Biochemist: The target is a DUF5329 domain-containing protein from Pseudomonadota: MKKTLIATLAVALWSSGTAFATAPDATRTEVTRLLDAVEKSQCQFNRNGSWHDAKAARAHLQKKYDYLDKKKMLTNTESFIERGATGSSMSGDPYQMRCPGTAVVNSADWLKAELARVRK

The starting antibody Fv, numbered sequentially along each chain, is: VH: EVQLVQSGAEVKKPGASVKVSCKASGYTLTDYAIHWVRQAPGQGLEWIGYIFPSNGKTTYRRKFQGRVTMTADTSTSTVYMELSSLRSEDTAVYYCARVDLEDGINSDKDYWGQGTLVTVSS VL: DVQVTQSPSSLSASVGDRVTITCRSSQSLYKINIGFALSWYLHKPGKAPQLLIYEASSRASGVPDRFSGSGSGTDFTLTISSLQPEDFATYYCQQYYSTPWTFGQGTKVEIK

The predicted pose of the binder on its target:
């Protein structure tokens, strides 16, 4: 007897892992919009004591995004601002923005305000 | 291709000064900091300081403050390190380097000069 | 200032051996914008230092796969999985968490 094996195929559902991977598509989209806003702003960006124009600032922040994404250090857009746009690891000084008609502000604060605008 | 080419070996007496040059090519000098590192005979590597050629800002290891001056001439793509009041302990090979580890951009490669032997003897 | 200390100060090994060098820092080297601010260099007499590993575990451009870095916080390791004749040199760990940048005292690797 003995030929009747009912193999119940249990579909094992692995819970979504919490392993960090490349940045989510929504984060990539939001960062692109932030960097477009930086480039169009006509603001200057201070890094390590030198002021750079908006095009150079966009290019630098794009390199920071690509770097942090490669290292799997981004979970959301806020993490990009915190890790990549807040301050210099060399000097410890905050990155700053100087925009026409406004006071100098920390770049992180400018980007957080712009992120709120992008999300509305 | 990025290159850093340093000036040639120097022999100095105690109390003199030396000025070592580091000529950069293959990139825009003002885009990166230049660091200076030395190695005395039989010793390890010792960081001296760095300069940002874009604005001339420097940071020196405290033991060298007052004796070291780093400058940049962007028109010739050259940085300089001058060390004054030389002592026999300053005998070392001196290196310039383009290192961008702190800023996290292009961190996967650095570039070093060939080294300059400075000998301080009476 | 942040100090880094290497172990051992020297070792002898044969071609093909696995070599492990350790580096301990006086405080955590973690920076939120770059990760662990520790690099490993290879240095031969008469040559400039050569970057092997940056940010504790990332292999520099052109560095062979036999070189790997690991560790976190204060404890870091350089591993050479199969030692080659060109690998005998002095190896340095270096912290770039804060100025002054500091190097370990070096580990001389000699081939028997």
């Amino acid at each position: 007897m003995k030929k009747t094996l009912i193999a119940t195929l249990a579909v094992a559902l692995w819970s979504s892992g919490t392993a960090f991977a490349t940045a989510p598509d929504a984060t990539r989209t939001e960062v692109t919009r932030l960097l477009d806003a930086v480039e169009k702003s006509q603001c200057q960006f201070n890094r390590n004591g030198s002021w750079h124009d908006a095009k150079a600032a966009r290019a630098h922040l794009q390199k920071k995004y690509d770097y942090l994404d490669k290292k799997k250090m981004l979970t959301n857009t806020e993490s990009f601002i915190e890790r990549g746009a807040t301050g210099s690891s060399m000097s410890g000084d905050p990155y700053q923005m100087r925009c026409p008609g406004t006071a100098v502000v920390n770049s992180a604060d400018w980007l957080k305000a712009e992120l709120a605008r992008v999300r509305k | 291709e990025v290159q850093l080419v340093q000036s040639g070996a120097e022999v100095k007496k105690p109390g003199a000064s030396v000025k070592v040059s580091c000529k950069a090519s293959g990139y825009t000098l003002t885009d990166y900091a230049i660091h200076w590192v030395r190695q005395a005979p039989g010793q390890g590597l010792e960081w001296i300081g760095y300069i940002f050629p874009s604005n001339g800002k420097t940071t020196y290891r405290r033991k060298f403050q007052g004796r070291v001056t780093m400058t940049a001439d962007t028109s010739t793509s050259t940085v300089y390190m001058e060390l004054s009041s030389l002592r026999s302990e300053d005998t070392a090979v001196y290196y310039c380097a383009r290192v961008d580890l702190e800023d996290g951009i292009n961190s996967d490669k650095d570039y070093w000069g060939q080294g300059t032997l400075v000998t301080v003897s009476s | 200032d942040v100090q880094v200390t290497q172990s051992p100060s020297s070792l002898s090994a044969s071609v093909g051996d696995r070599v492990t060098i350790t580096c301990r820092s006086s405080q955590s080297l973690y920076k939120i914008n770059i990760g662990f601010a520790l690099s490993w260099y290879l240095h031969k007499p008469g040559k400039a230092p050569q970057l092997l590993i940056y940010e504790a575990s990332s292999r520099a451009s052109g560095v062979p796969d036999r070189f790997s870095g690991s560790g976190s916080g204060t404890d870091f390791t350089l591993t050479i999985s199969s030692l080659q004749p060109e690998d005998f040199a002095t190896y340095y760990c270096q912290q770039y968490y804060s100025t002054p940048w500091t190097f370990g005292q070096g580990t001389k690797v000699e081939i028997k």

All structures and binding outcomes here are predicted, not measured.

The first mutant is heavy F52H+E102V. Phe52 rests against target Asn48 and Met90, while Glu102 contacts target Ser89 and Met90, hydrogen-bonding to the latter's backbone. Does this sacrifice binding strength?

Structural biologist: Yes, predicted strength drops. His52 keeps only Asn48, and Val102 still packs but cannot make the hydrogen bond. Either loss could matter.

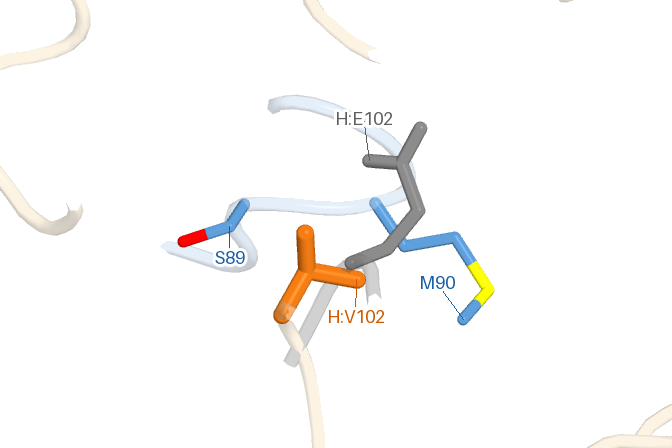
Heavy E102V beside target Ser89 and Met90, with the old side chain gray, the new orange and target residues blue. Here and below, any dashes link polar atoms that lie close in one sampled model; only those that persist from model to model count as bonds in the text.

Biochemist: Light Asn33 touches target Ser89 and bonds to the Gly87 backbone. Will heavy E102D + light N33S engage the target more strongly?

Structural biologist: Yes, more strongly in the prediction, making this the working design. Ser33 makes little contact, but the shorter Asp102 forms a salt bridge with target Arg47 and hydrogen bonds with Asn48 and Ser88, which may explain the gain.

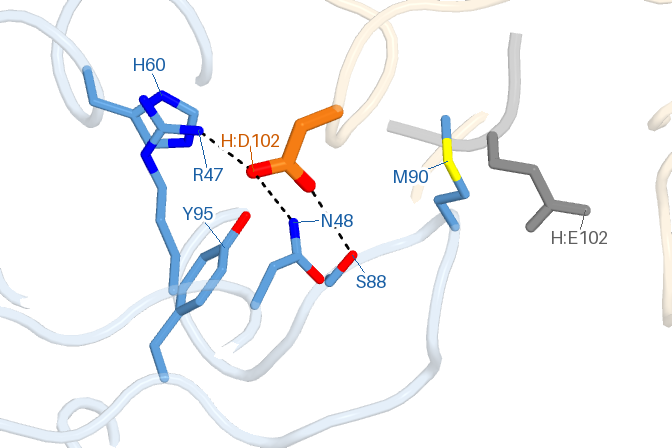
Heavy E102D, overlaid near target Arg47, Asn48 and Ser88.

Biochemist: Heavy D102K + light I32Y replaces that aspartate and an isoleucine lying against target Glu82, its backbone bonded to Arg83. Could this tighten the hold?

Structural biologist: Yes, the modelled hold is tighter, and both changes carry forward. Light Tyr32 packs against both residues and adds a hydrogen bond to Glu82. Lys102 gives up the aspartate's bonds, but heavy Asp31, Tyr32 and His35 gain contacts with target Arg47, Lys63 and Met90, respectively, perhaps compensating.

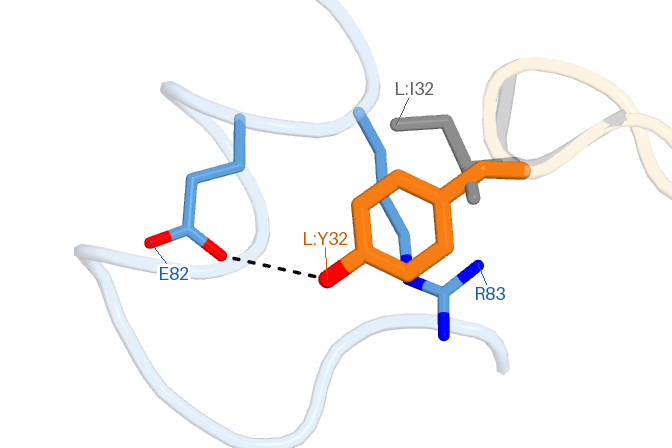
Light I32Y beside target Glu82 and Arg83.

Biochemist: Heavy Tyr50 contacts target Met90, and light Lys31 bonds to the target's Ser89 backbone. Is heavy Y50W + light K31H beneficial, detrimental or neutral?

Structural biologist: Strongly detrimental, as predicted here. Trp50 still meets Met90, but His31 loses the bond, and the larger tryptophan may disturb its neighbours.

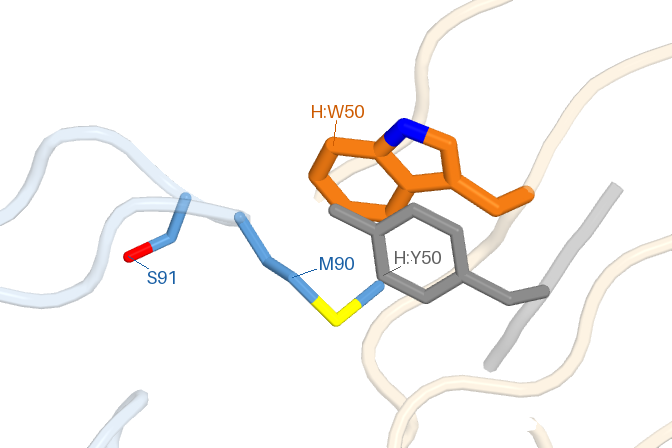
Heavy Y50W beside target Met90 and Ser91.

Biochemist: Heavy Leu101 leans on target Tyr67, while heavy Lys102 only grazes Ser89. Does heavy L101I+K102D sacrifice strength?

Structural biologist: Yes, computed strength falls. Asp102 regains the salt bridge to target Arg47, but Ile101 leaves Tyr67 and heavy Asp31 loses its backbone bond to Arg47, apparently a poor trade.

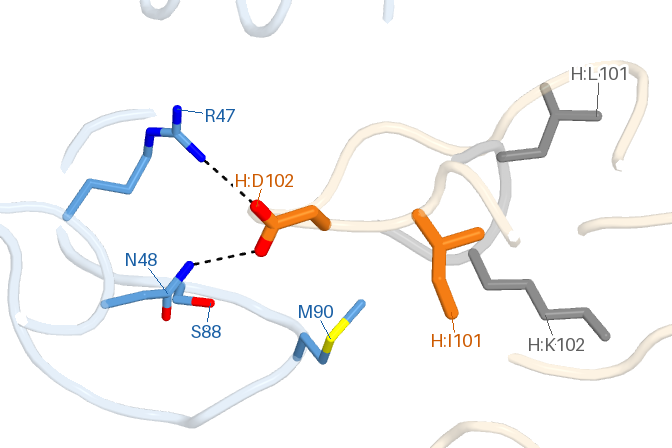
Heavy L101I+K102D, overlaid near target Arg47, Asn48 and Met90.

Biochemist: Heavy Asp103 hydrogen-bonds to target Lys64, Ser88, Ser89 and Met90, and heavy Gly104 skims Lys63, Lys64 and Tyr67. Will heavy D103N+G104Y engage more strongly?

Structural biologist: No, the prediction is far weaker, with no reliable bound arrangement. Tyrosine may not fit where glycine sits, but there are no dependable contacts to check.

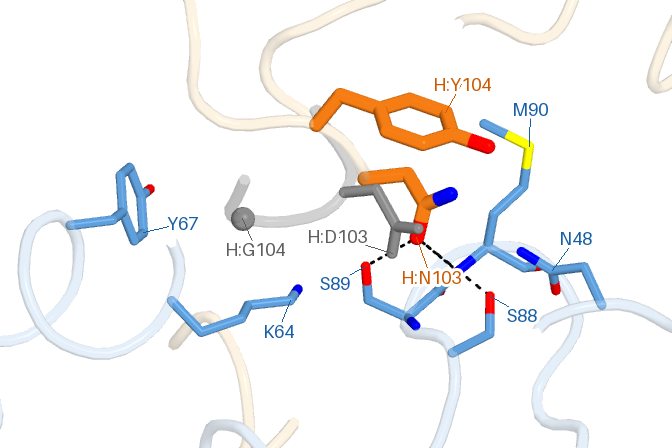
Heavy D103N+G104Y near target Lys64, Tyr67, Ser88 and Met90.

Biochemist: Light Ile34 packs against target Tyr67 and bonds to it through its backbone. Could heavy G104D + light I34A tighten the hold?

Structural biologist: No, a much looser hold is expected. Asp104 finds no stable partner, Ala34 leaves Tyr67, and heavy Asp103 loses target Lys64. The heavy loop may need glycine's flexibility.

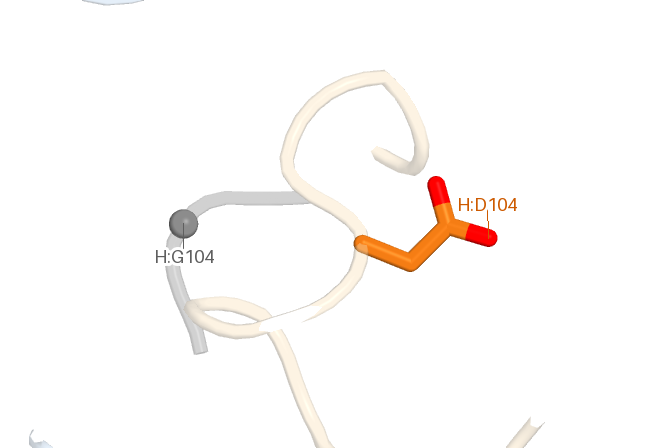
Heavy G104D in overlay, with no target residue close enough to draw.

Biochemist: Heavy Ser54 and Val99 scarcely reach target Ser50 and Met90, respectively. Which label suits heavy S54D+V99L: beneficial, detrimental or neutral?

Structural biologist: About neutral in the prediction, so the working design stays. Asp54 hydrogen-bonds to Ser50, while Leu99 makes no lasting contact. The new bond may only repay the cost of displacing water.

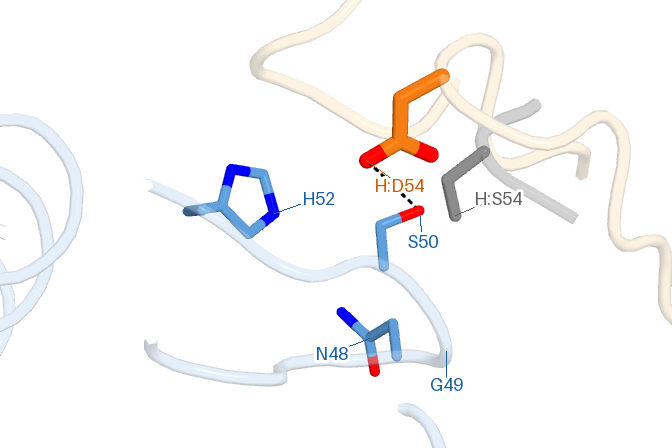
Heavy S54D near target Asn48, Gly49, Ser50 and His52.

Biochemist: Light Tyr30 bonds to target Arg83, and light framework Tyr54 bonds to target Lys70 while touching Tyr67. Does light Y30E+Y54F sacrifice strength?

Structural biologist: Yes, predicted strength is sacrificed. Glu30 does not pair with Arg83 despite its charge, and Phe54 keeps Tyr67 but lacks the hydroxyl for Lys70. Both lost bonds plausibly contribute.

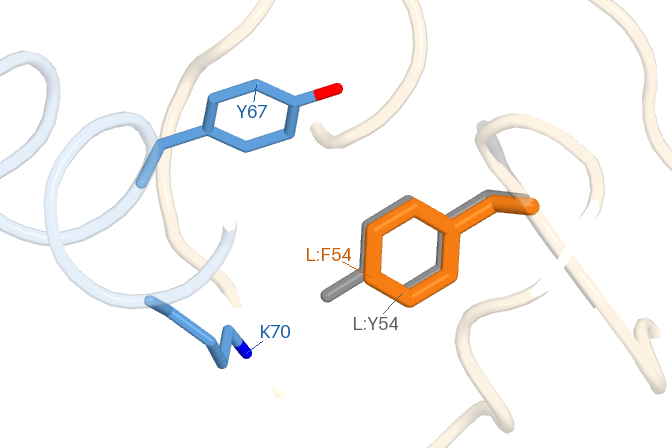
Light Y54F beside target Tyr67 and Lys70.

Biochemist: Light Gly35 just brushes target Met73. Will heavy G104E + light G35S, replacing two lightly engaged glycines, bind more strongly?

Structural biologist: No, far less strongly as modelled. Ser35 adds little, while Glu104 gains a salt bridge to target Lys64 and bonds to Asn48 and Tyr95. However, heavy Asp31, Tyr32 and His35 lose contacts, suggesting that accommodating glutamate unsettles the surrounding interface.

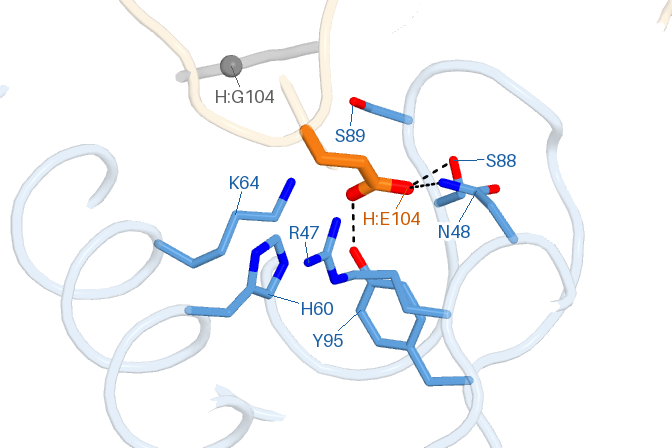
Heavy G104E, overlaid near target Asn48, Lys64 and Tyr95.

Biochemist: Heavy Asn55 bonds to the target's Asn48 backbone, and light Tyr32 covers target Glu82 and Arg83. Could heavy N55R + light Y32D tighten the hold?

Structural biologist: No, the computed hold is far looser, and the binder cannot be placed with confidence. Repulsion between Asp32 and Glu82, or crowding by Arg55, remains conjecture.

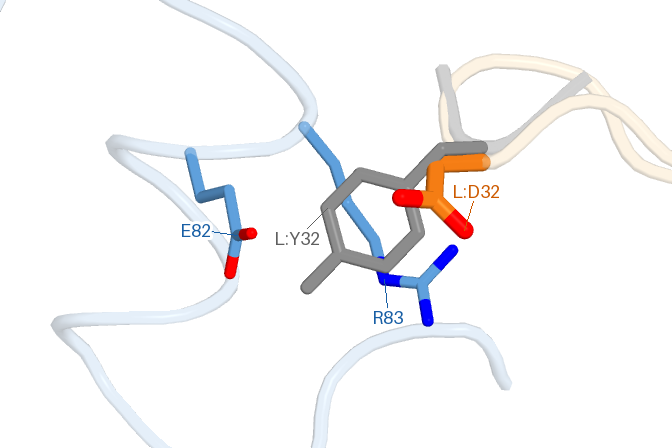
Light Y32D beside target Glu82 and Arg83.

Biochemist: Heavy Phe52 contacts target Asn48, Met90 and Ser91, and light Trp101 also meets Met90. Is heavy F52L + light W101R beneficial, detrimental or neutral?

Structural biologist: It is predicted to be very detrimental. Leu52 loses Ser91 and Arg101 has no consistent partner. Removing two aromatic rings probably opens the hydrophobic pocket around Met90.

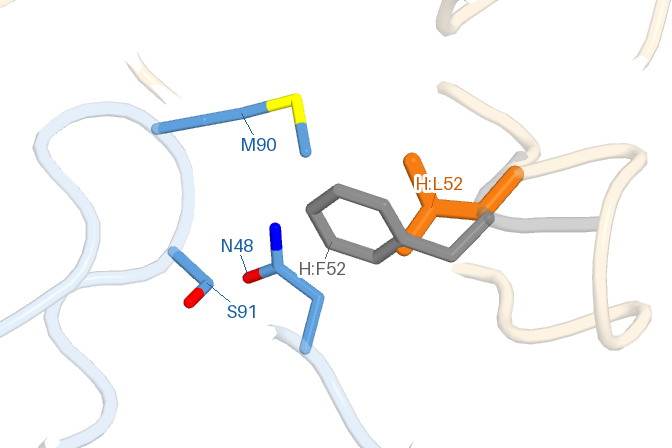
Heavy F52L beside target Asn48, Met90 and Ser91.

Biochemist: Heavy F52W + light G35W enlarges that same phenylalanine and the glycine near target Met73. Does it sacrifice strength?

Structural biologist: Yes, a great deal of predicted strength. No trustworthy complex emerges, so overcrowding by either tryptophan is only a guess.

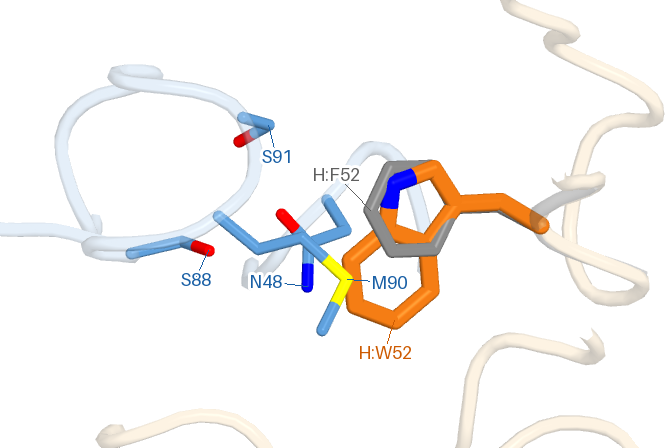
Heavy F52W, overlaid near target Asn48, Met90 and Ser91.

Biochemist: Heavy L101I+D103F alters the leucine on target Tyr67 and the aspartate bonded to the target's Ser88 to Met90 loop. Will it engage more strongly?

Structural biologist: No, less strongly in the model. Ile101 hardly reaches Tyr67. Phe103 packs against Met90 and bonds through its backbone, but its ring cannot replace aspartate's polar contacts, a likely cost.

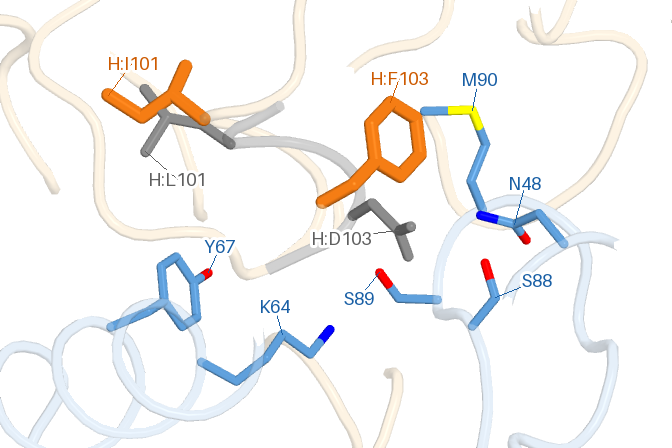
Heavy L101I+D103F near target Tyr67, Ser88, Ser89 and Met90.

Biochemist: Could light Y32K+I34A, replacing the tyrosine on target Glu82 and Arg83 and the isoleucine on Tyr67, tighten the hold?

Structural biologist: No, the predicted hold loosens. Lys32 forms a salt bridge with Glu82 and both backbone bonds survive, but packing against Arg83 and Tyr67 disappears. That packing seems worth more than the charge pair.

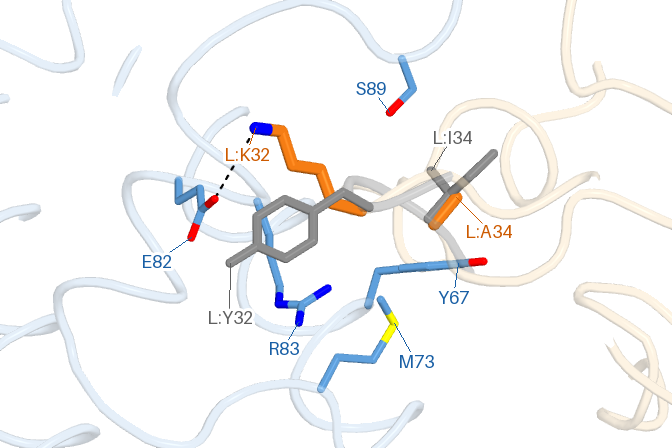
Light Y32K+I34A near target Tyr67, Glu82 and Arg83.

Biochemist: Heavy Asn106 lies against target Lys63, Asp66 and Tyr67 and bonds to Lys70, while heavy Asp103 grips the target's Ser88 loop. Is heavy D103N+N106D beneficial, detrimental or neutral?

Structural biologist: Detrimental, by prediction. Asn103 loses the hydrogen bonds to target Ser88 and Met90. Asp106 pairs with Lys70 but sits near the negative Asp66, which may cancel that benefit.

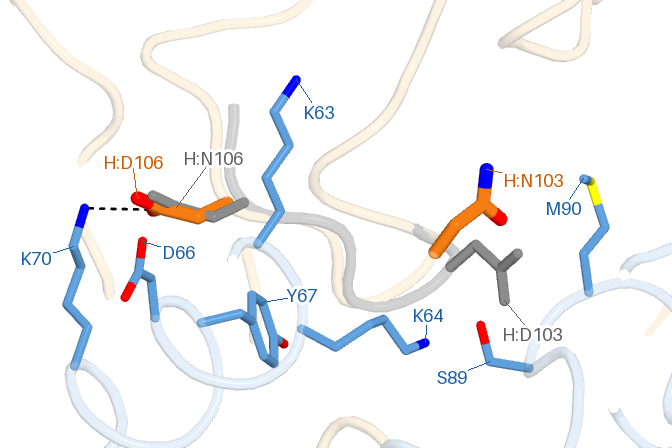
Heavy D103N+N106D near target Asp66, Lys70 and Met90.

Biochemist: Light Y32G+G35Q removes the ring on target Glu82 and Arg83 and enlarges the glycine by Met73. Does it sacrifice strength?

Structural biologist: Yes, computed strength falls sharply. Gln35 reaches Met73, but Gly32 keeps only its backbone bond to Arg83, and light Tyr30 and Ile34 each lose a hydrogen bond, suggesting a disturbed loop.

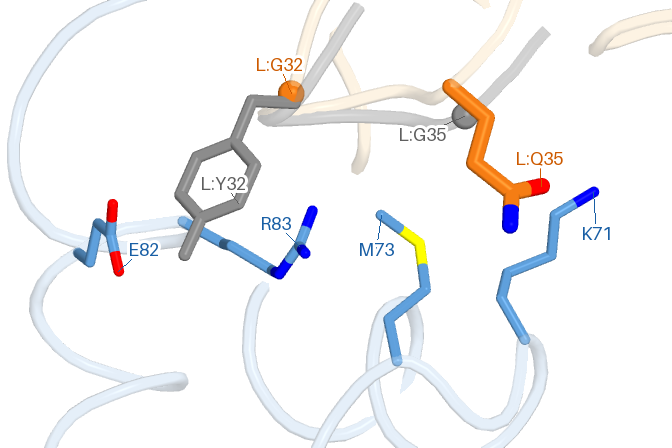
Light Y32G+G35Q near target Met73, Glu82 and Arg83.

Biochemist: Which design comes out best overall?

Structural biologist: The working design with heavy E102K and light I32Y+N33S, predicted to bind far better than the start: VH: EVQLVQSGAEVKKPGASVKVSCKASGYTLTDYAIHWVRQAPGQGLEWIGYIFPSNGKTTYRRKFQGRVTMTADTSTSTVYMELSSLRSEDTAVYYCARVDLKDGINSDKDYWGQGTLVTVSS VL: DVQVTQSPSSLSASVGDRVTITCRSSQSLYKYSIGFALSWYLHKPGKAPQLLIYEASSRASGVPDRFSGSGSGTDFTLTISSLQPEDFATYYCQQYYSTPWTFGQGTKVEIK

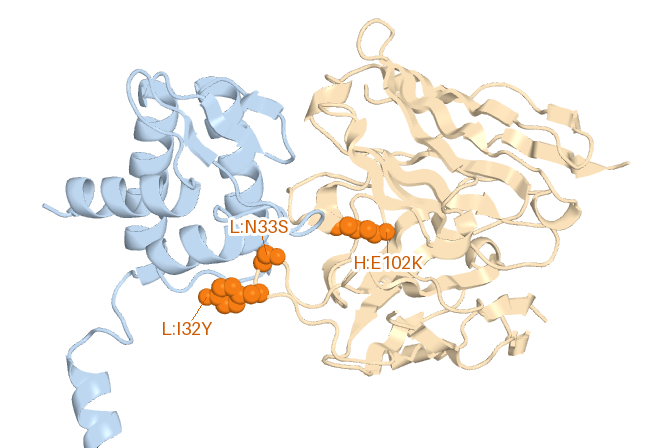
The final complex, with the target pale blue, the binder pale orange and side chains differing from the start as orange spheres.

Biochemist: What does this target want from a binder?

Structural biologist: The predictions favor aromatic side chains around target Met90, supplied by heavy His35, Tyr50 and Phe52 and light Trp101, with heavy Asp103 hydrogen-bonding to the same target loop. They favor hydrophobic packing against target Tyr67 from heavy Leu101 and light Ile34, tyrosines at light 30 and 32 for the target's Glu82 and Arg83 patch, and uncharged polar partners for target Lys70 in light Tyr54 and heavy Asn106.

They disfavor replacing heavy Gly104 or light Gly35, resizing heavy Phe52, and gaining a salt bridge at the expense of existing packing. Because the changes come in pairs, each single-position preference remains an inference.